The target was a killer toxin Kp4 domain-containing protein from leotiomyceta.

Target sequence: MKPTTILTALALGLTTPLALAKNCNGSLHYCGRGLLNKGNYYDQIVTALSEKGQTVDDIHIHESLFYCKSNGDITFQSYCAAGCEGGGAGNSDYCG

Starting nanobody, numbered sequentially along the chain: QGQLVESGGGLVQPGGSLRLSCADAGSTFSTSEVGWYRQAPGKERELVARIDDDGLAVYADFVKGRFTISRDNAKSTLYLQMNSLKPEDTAMYYCAKSESPWGLPSRVYWGQGTRVTVSA

Structure prediction before any mutation:
């Protein structure tokens, strides 16, 4: 149970939601939409797109494919012009 | 194309409006992501807009606020309100439904398409 194990006085002072947040699994590819559902990836997605000279807008944020490195950082792989699709538990996502 | 049927396409003058509909006869509409795609002659199919089961919508850059995607789960119907149409919007428009069964890859179902022609 993750929320109870991190309850220090300082951690509770941050008033973060108790929603379950998961880091991405290293070596898998993720749709941006999937990363946003997993946790606070918005700023990382924007950074990853910018570093590769990609347009930073809602559709590139949600429908691009990103690689999750072993340290949990993400890098842009490709924009999915025909949409990005989930690969299922334990599998990489893919462009449609 | 099993379960998805588009309608509402046609010929319209530049600046005009059309409303596309996509009726899903299947049972998974309310829990699926659904979207509109288009394919102009000689071009690759491209995403126009996509809306998830919570109603969160994303739009391609070329839409520029001219189109609005919406869904009516009670009628299992997806809509695209297209305003300020330009000749560049001429294409075959398809709806698609993406089922995401827990633990399994997405399964995408396509409609047959409805033609939109914007004459200069």
């Amino acid at each position: 149970m993750k929320p109870t194990t991190i309850l220090t006085a300082l951690a509770l002072g941050l008033t973060t939601p108790l929603a379950l947040a998961k880091n991405c699994n290293g070596s898998l590819h993720y749709c941006g939409r999937g990363l946003l559902n997993k946790g606070n990836y918005y700023d990382q997605i924007v950074t990853a797109l910018s570093e590769k000279g990609q347009t930073v807008d809602d559709i590139h944020i949600h429908e691009s494919l990103f690689y999750c490195k072993s340290n949990g950082d993400i890098t842009f792989q490709s924009y999915c012009a025909a949409g990005c699709e989930g690969g299922g538990a334990g599998n990489s996502d893919y462009c449609g | 194309q099993g379960q998805l049927v588009e309608s509402g396409g046609g010929l319209v003058q530049p600046g005009g409006s059309l409303r596309l509909s996509c009726a899903d006869a299947g049972s998974t509409f309310s829990t699926s992501e659904v979207g509109w795609y288009r394919q102009a002659p000689g071009k690759e199919r491209e995403l126009v807009a996509r809306i998830d089961d919570d109603g969160l919508a994303v739009y391609a850059d070329f839409v520029k606020g001219r189109f609005t995607i919406s869904r009516d789960n009670a009628k299992s119907t997806l809509y695209l309100q297209m305003n300020s149409l330009k000749p560049e919007d001429t294409a075959m428009y398809y709806c698609a439904k993406s089922e995401s069964p827990w633990g399994l890859p997405s399964r995408v179902y396509w409609g047959q398409g409805t033609r939109v022609t914007v004459s200069a």

All structures and binding effects described here came from a predictive model, not from experiments.

The first mutant, L104I/S106Y in CDR3, was predicted to bind more weakly than the start. It shifted the branch point of one hydrophobic side chain and replaced a small serine with a bulky aromatic residue. Neither design could be placed reliably on the target, so contacts offered no explanation. The start remained the running best.

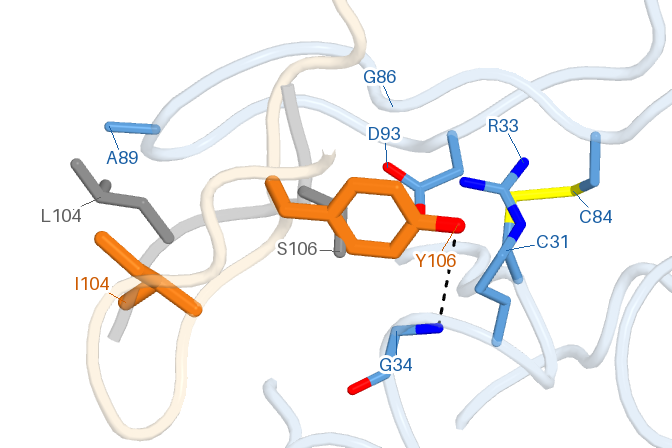
L104I/S106Y near target R33, C84, G86 and A89, with the old binder overlaid on the new pose, old side chains in gray, new ones in orange and target residues in blue. Only one of the repeated predictions is pictured each time, with dashes for its possible hydrogen bonds; the discussion ignores those that don't recur across predictions.

With Y59H in CDR2, predicted binding was stronger. The nanobody now took up a defined pose, in which its H59 only grazed target I59. So faint a contact hardly explained the gain, although the smaller ring may have been easier to accommodate. This mutant became the running best.

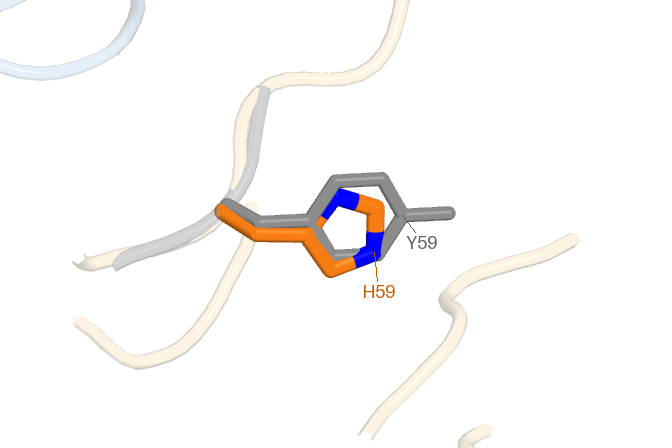
Y59H, with no target residue near enough to be shown.

V58N/L104T was far less likely to bind, by the model, and was dropped. Binder V58 in CDR2 had rested against the target's helical D58, I59 and H62, while L104 in CDR3 had brushed target G88. With both made polar, the pose became uncertain. Loss of the valine's packing was a plausible cause, but the swaps were not tested separately.

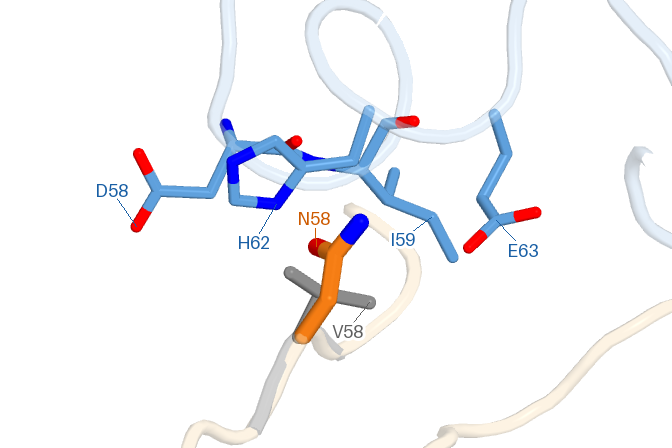
V58N overlaid on the earlier design's pose, beside target D58, I59, H62 and E63.

V108R in CDR3 was predicted to bind much more tightly. Valine had simply lain against target E85. Arginine kept that packing and added a salt bridge to E85 and a hydrogen bond to the backbone of target A82, so its length and positive charge probably suited this acidic spot. Nearby, binder S106 traded a hydrogen bond to the target's G86 backbone for one to E85, and settled against G86. V108R joined Y59H in the running best.

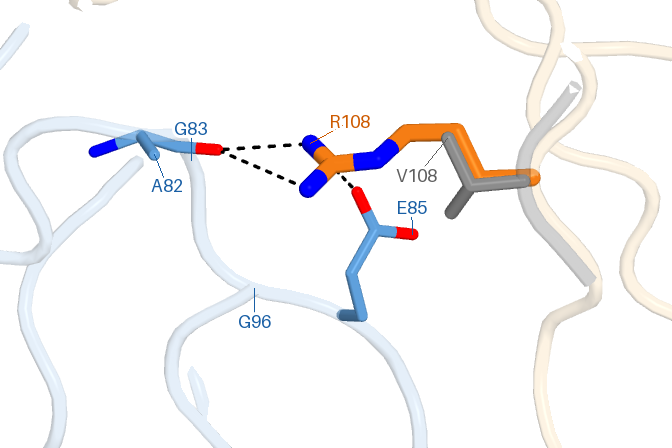
V108R with target A82, G83, E85 and G96.

L104G in CDR3 was predicted to be damaging. Leucine and glycine both made only glancing contact with target G87 and G88, so the contacts did not account for the result. Glycine may have made the loop too flexible. Leucine was retained.

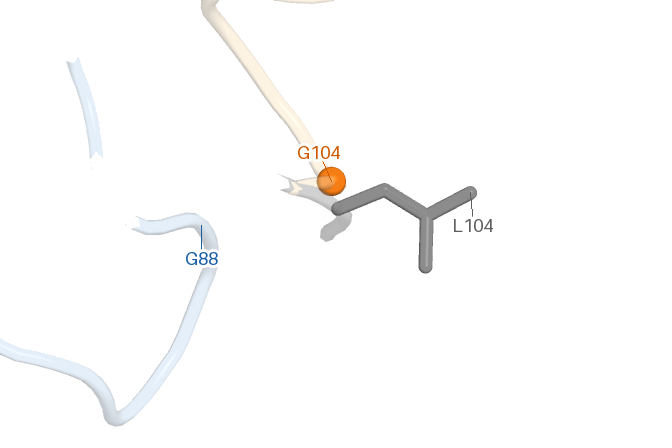
L104G beside target G88.

Predicted binding was far weaker with S98T in CDR3. Serine had formed a hydrogen bond to target E85, whereas threonine scarcely reached it. Binder S106 also lost its hydrogen bonds to target E85 and Y94. Threonine has a hydroxyl too, but its extra methyl group probably disturbed the local geometry.

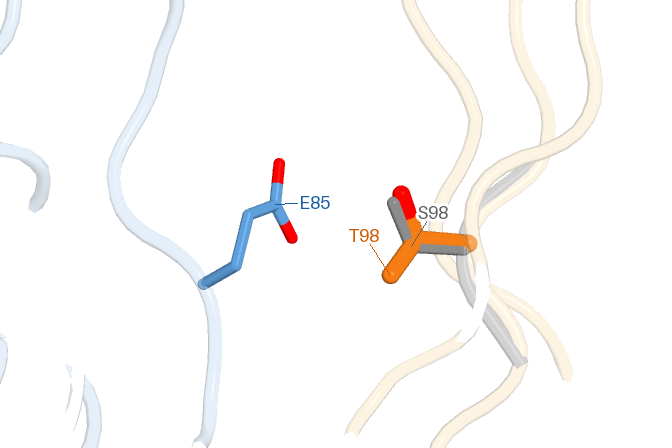
S98T beside target E85.

S98H was much less likely to bind than the running best, according to the model. Histidine preserved the hydrogen bond to target E85, yet binder S106 lost its packing against target G86 and its backbone bond to target Y94, while gaining a bond to the G86 backbone. Both replacements for S98 were larger and both cost the Y94 bond, suggesting that size mattered alongside hydrogen bonding. Serine stayed.

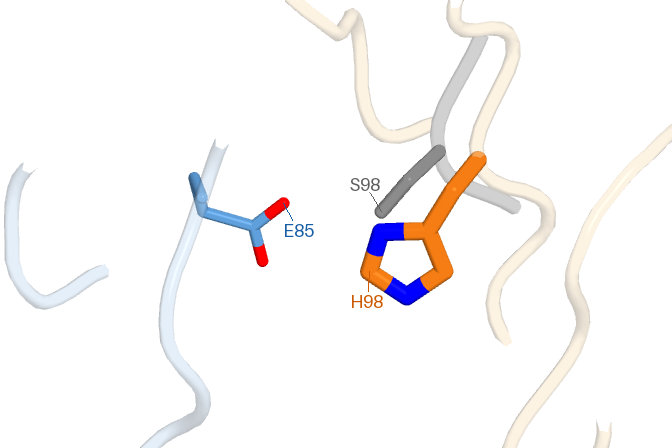
S98H beside target E85.

The CDR3 pair G103N/P105Q was predicted to bind more weakly and was set aside. N103 kept the glycine's main-chain hydrogen bond with target A89 and added packing there, while Q105 touched target Y94 as well as the proline's partner, G87. The added contacts did not explain the decline. Glycine permits unusual backbone angles and proline restricts them, so either may have helped shape the loop.

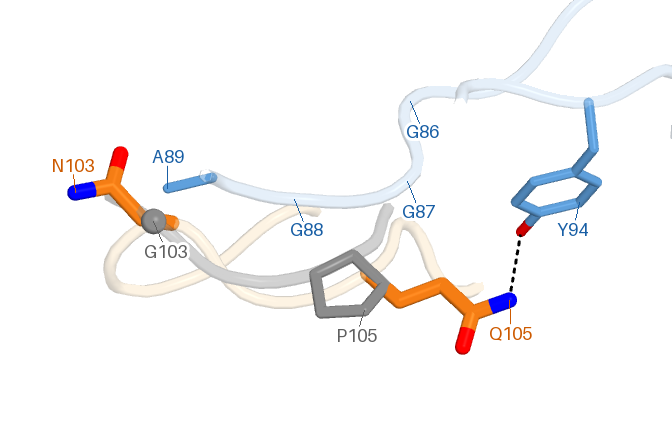
G103N/P105Q with target G86, G87, G88, A89 and Y94.

R108L was predicted to be highly damaging. Leucine still leaned on target E85 but could form neither arginine's salt bridge nor its hydrogen bond to target A82. Binder S106 also reverted to its earlier arrangement, bonding to the target's G86 backbone instead of E85. Hydrophobic packing alone seemed a poor substitute for arginine.

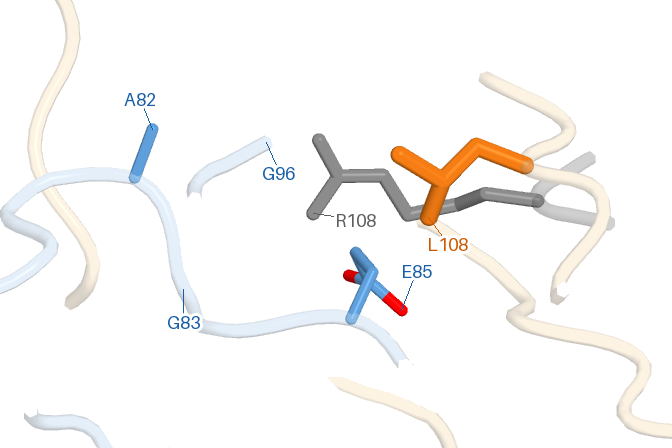
R108L with target A82, G83, E85 and G96.

P105V made predicted binding much weaker. Proline had sat against target G87, but valine found no lasting contact. Next door, binder S106 lost its hydrogen bond to target E85 and both its packing and main-chain pairing with target G86. A new contact between framework L47 and target G83 did not compensate. The proline ring probably held this stretch of CDR3 in line with the target loop.

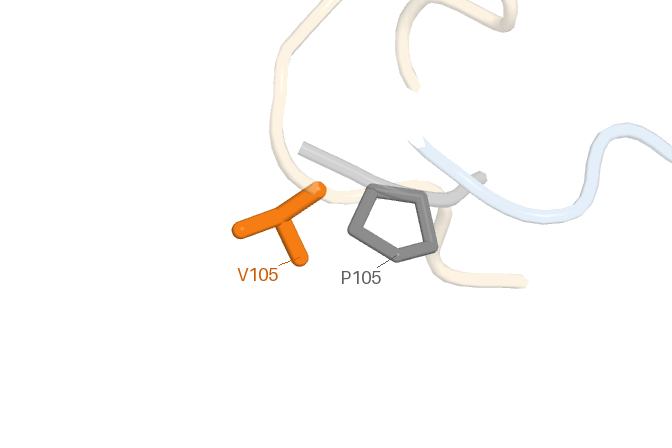
P105V with the old binder overlaid on the new pose and no target residue close enough to draw.

By the model, R108I was far less likely to bind. Isoleucine kept the packing against target E85 but gave up the salt bridge and the bond to target A82. Binder S106 exchanged its packing against target G86 for a hydrogen bond to that residue's backbone. Unlike in the leucine mutant, S106 still bonded to E85, which pointed to arginine's own polar contacts as the main loss.

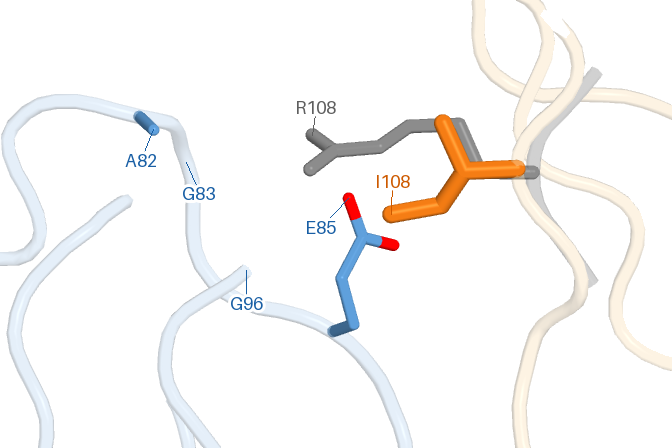
R108I with target A82, G83, E85 and G96.

E33D/H59I, spanning CDR1 and CDR2, was predicted to be advantageous. The shorter aspartate kept the salt bridge to target R33 without the glutamate's packing against it. The binder's new I59, like the histidine before it, only skimmed the target's I59. These contacts gave no clear reason for the gain, and neither swap could be credited alone. Both entered the running best, alongside V108R.

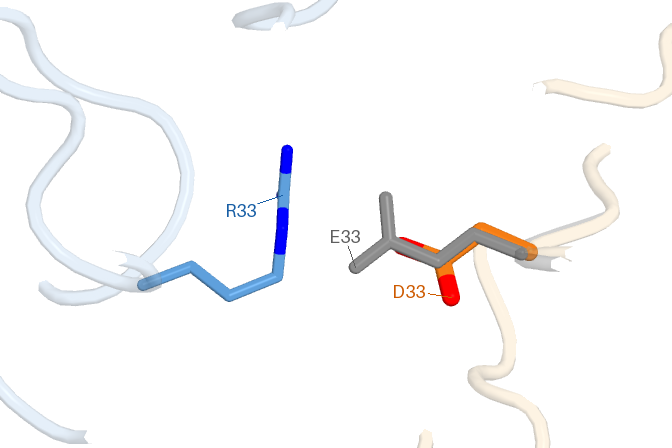
Binder swap E33D beside target R33.

L104N/R108T in CDR3 was predicted to bind far more weakly than this new running best. Binder L104 had lightly touched target G88, while R108 had engaged target A82, E85 and now also G96. The mutant had no dependable pose. Losing arginine was the likelier cause, given the single swaps at that position, though L104N may have contributed.

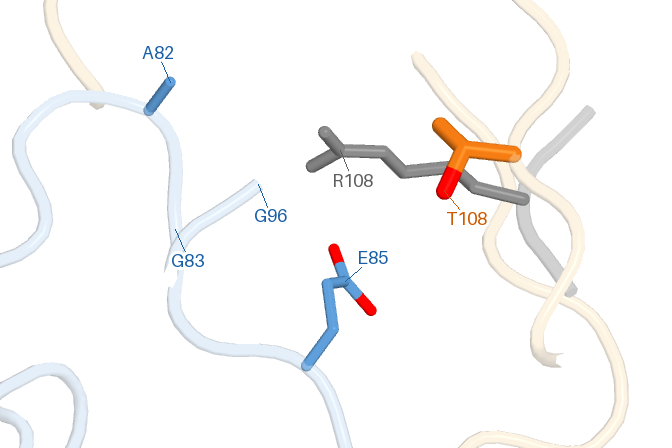
R108T with target A82, G83, E85 and G96.

R108I, tried again with E33D/H59I present, left predicted binding much weaker. Isoleucine retained only the packing against target E85, losing the salt bridge, the bond to target A82 and the contact with target G96. Binder S106 shifted as it had with this swap before. The changes in the other loops apparently had not eased the need for arginine.

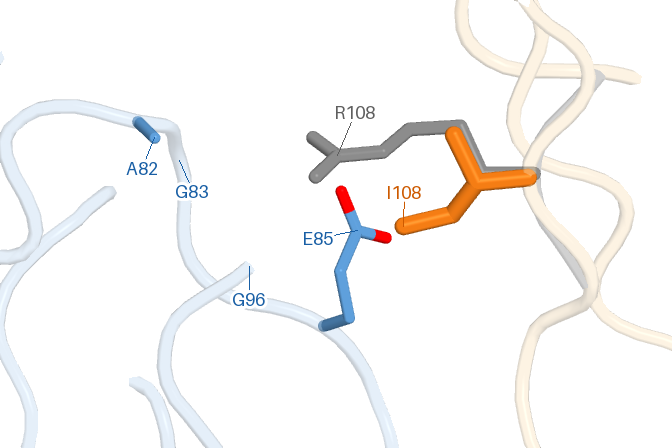
R108I among target residues A82, G83, E85 and G96.

The model predicted R50H/S106H to be severely damaging. Binder R50 in CDR2, despite lying near the positive target R33, had formed salt bridges with target E63 and E85 and a hydrogen bond to the C84 backbone. S106 in CDR3 had bonded to target E85, G86 and Y94. The mutant could not be positioned with confidence. Histidine was probably too short and too weakly charged to replace arginine, too bulky to replace serine, or both.

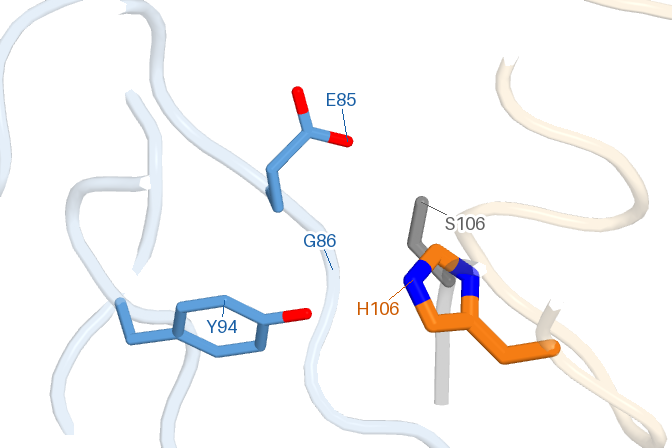
S106H overlaid on the earlier design's pose, with target E85, G86 and Y94.

With D33P in CDR1, the nanobody was predicted to bind more weakly. Aspartate's salt bridge to target R33 disappeared, and proline made no consistent contact in its place. The missing negative charge was a likely reason, although proline may also have altered the loop. Aspartate was kept.

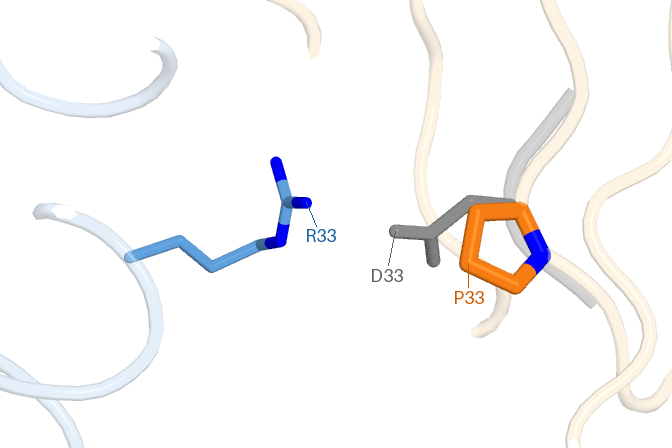
Binder swap D33P beside target R33.

The best design overall was E33D/Y59I/V108R relative to the start. It had a confidently modelled interface and was predicted to bind much more tightly than the starting nanobody.

Its sequence: QGQLVESGGGLVQPGGSLRLSCADAGSTFSTSDVGWYRQAPGKERELVARIDDDGLAVIADFVKGRFTISRDNAKSTLYLQMNSLKPEDTAMYYCAKSESPWGLPSRRYWGQGTRVTVSA

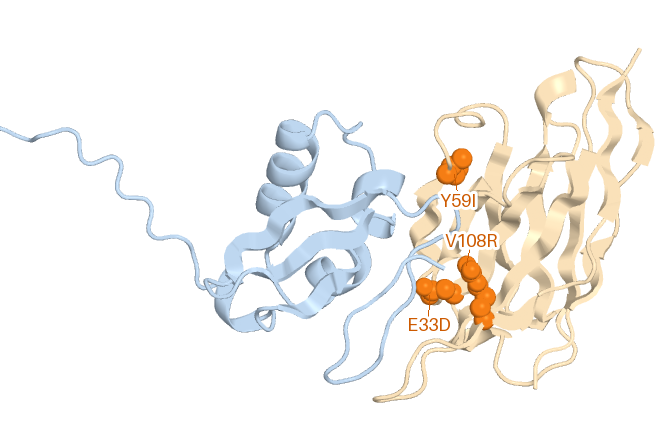
The whole complex, with the target in pale blue, the binder in pale orange and the side chains of E33D/Y59I/V108R as orange spheres.

The predictions favored a binder that surrounded target E85 with positive charges and hydrogen bond donors: arginines at binder positions 50 and 108, and small serines at 98 and 106. Single swaps supported this directly at 98 and 108, whereas 50 and 106 were changed only in pairs. The model also preferred G103, L104 and P105 in CDR3, probably to keep that loop aligned with the target's glycine-rich stretch from G86 to A89.

Around this core, the favored binder had an acidic residue at position 33 facing target R33. Its hydrophobic L47, L56 and V58 covered the target's helical patch of D58, I59, H62 and E63, and its Y37 met target A82, though none of these four was varied alone. Binder position 59 made little contact, but histidine was preferred to tyrosine, and isoleucine did well alongside E33D. The changes to avoid, by the model, were uncharged residues at 108, larger side chains at the two serines, replacements for the CDR3 residues from 103 to 105, and proline in place of the acid at 33.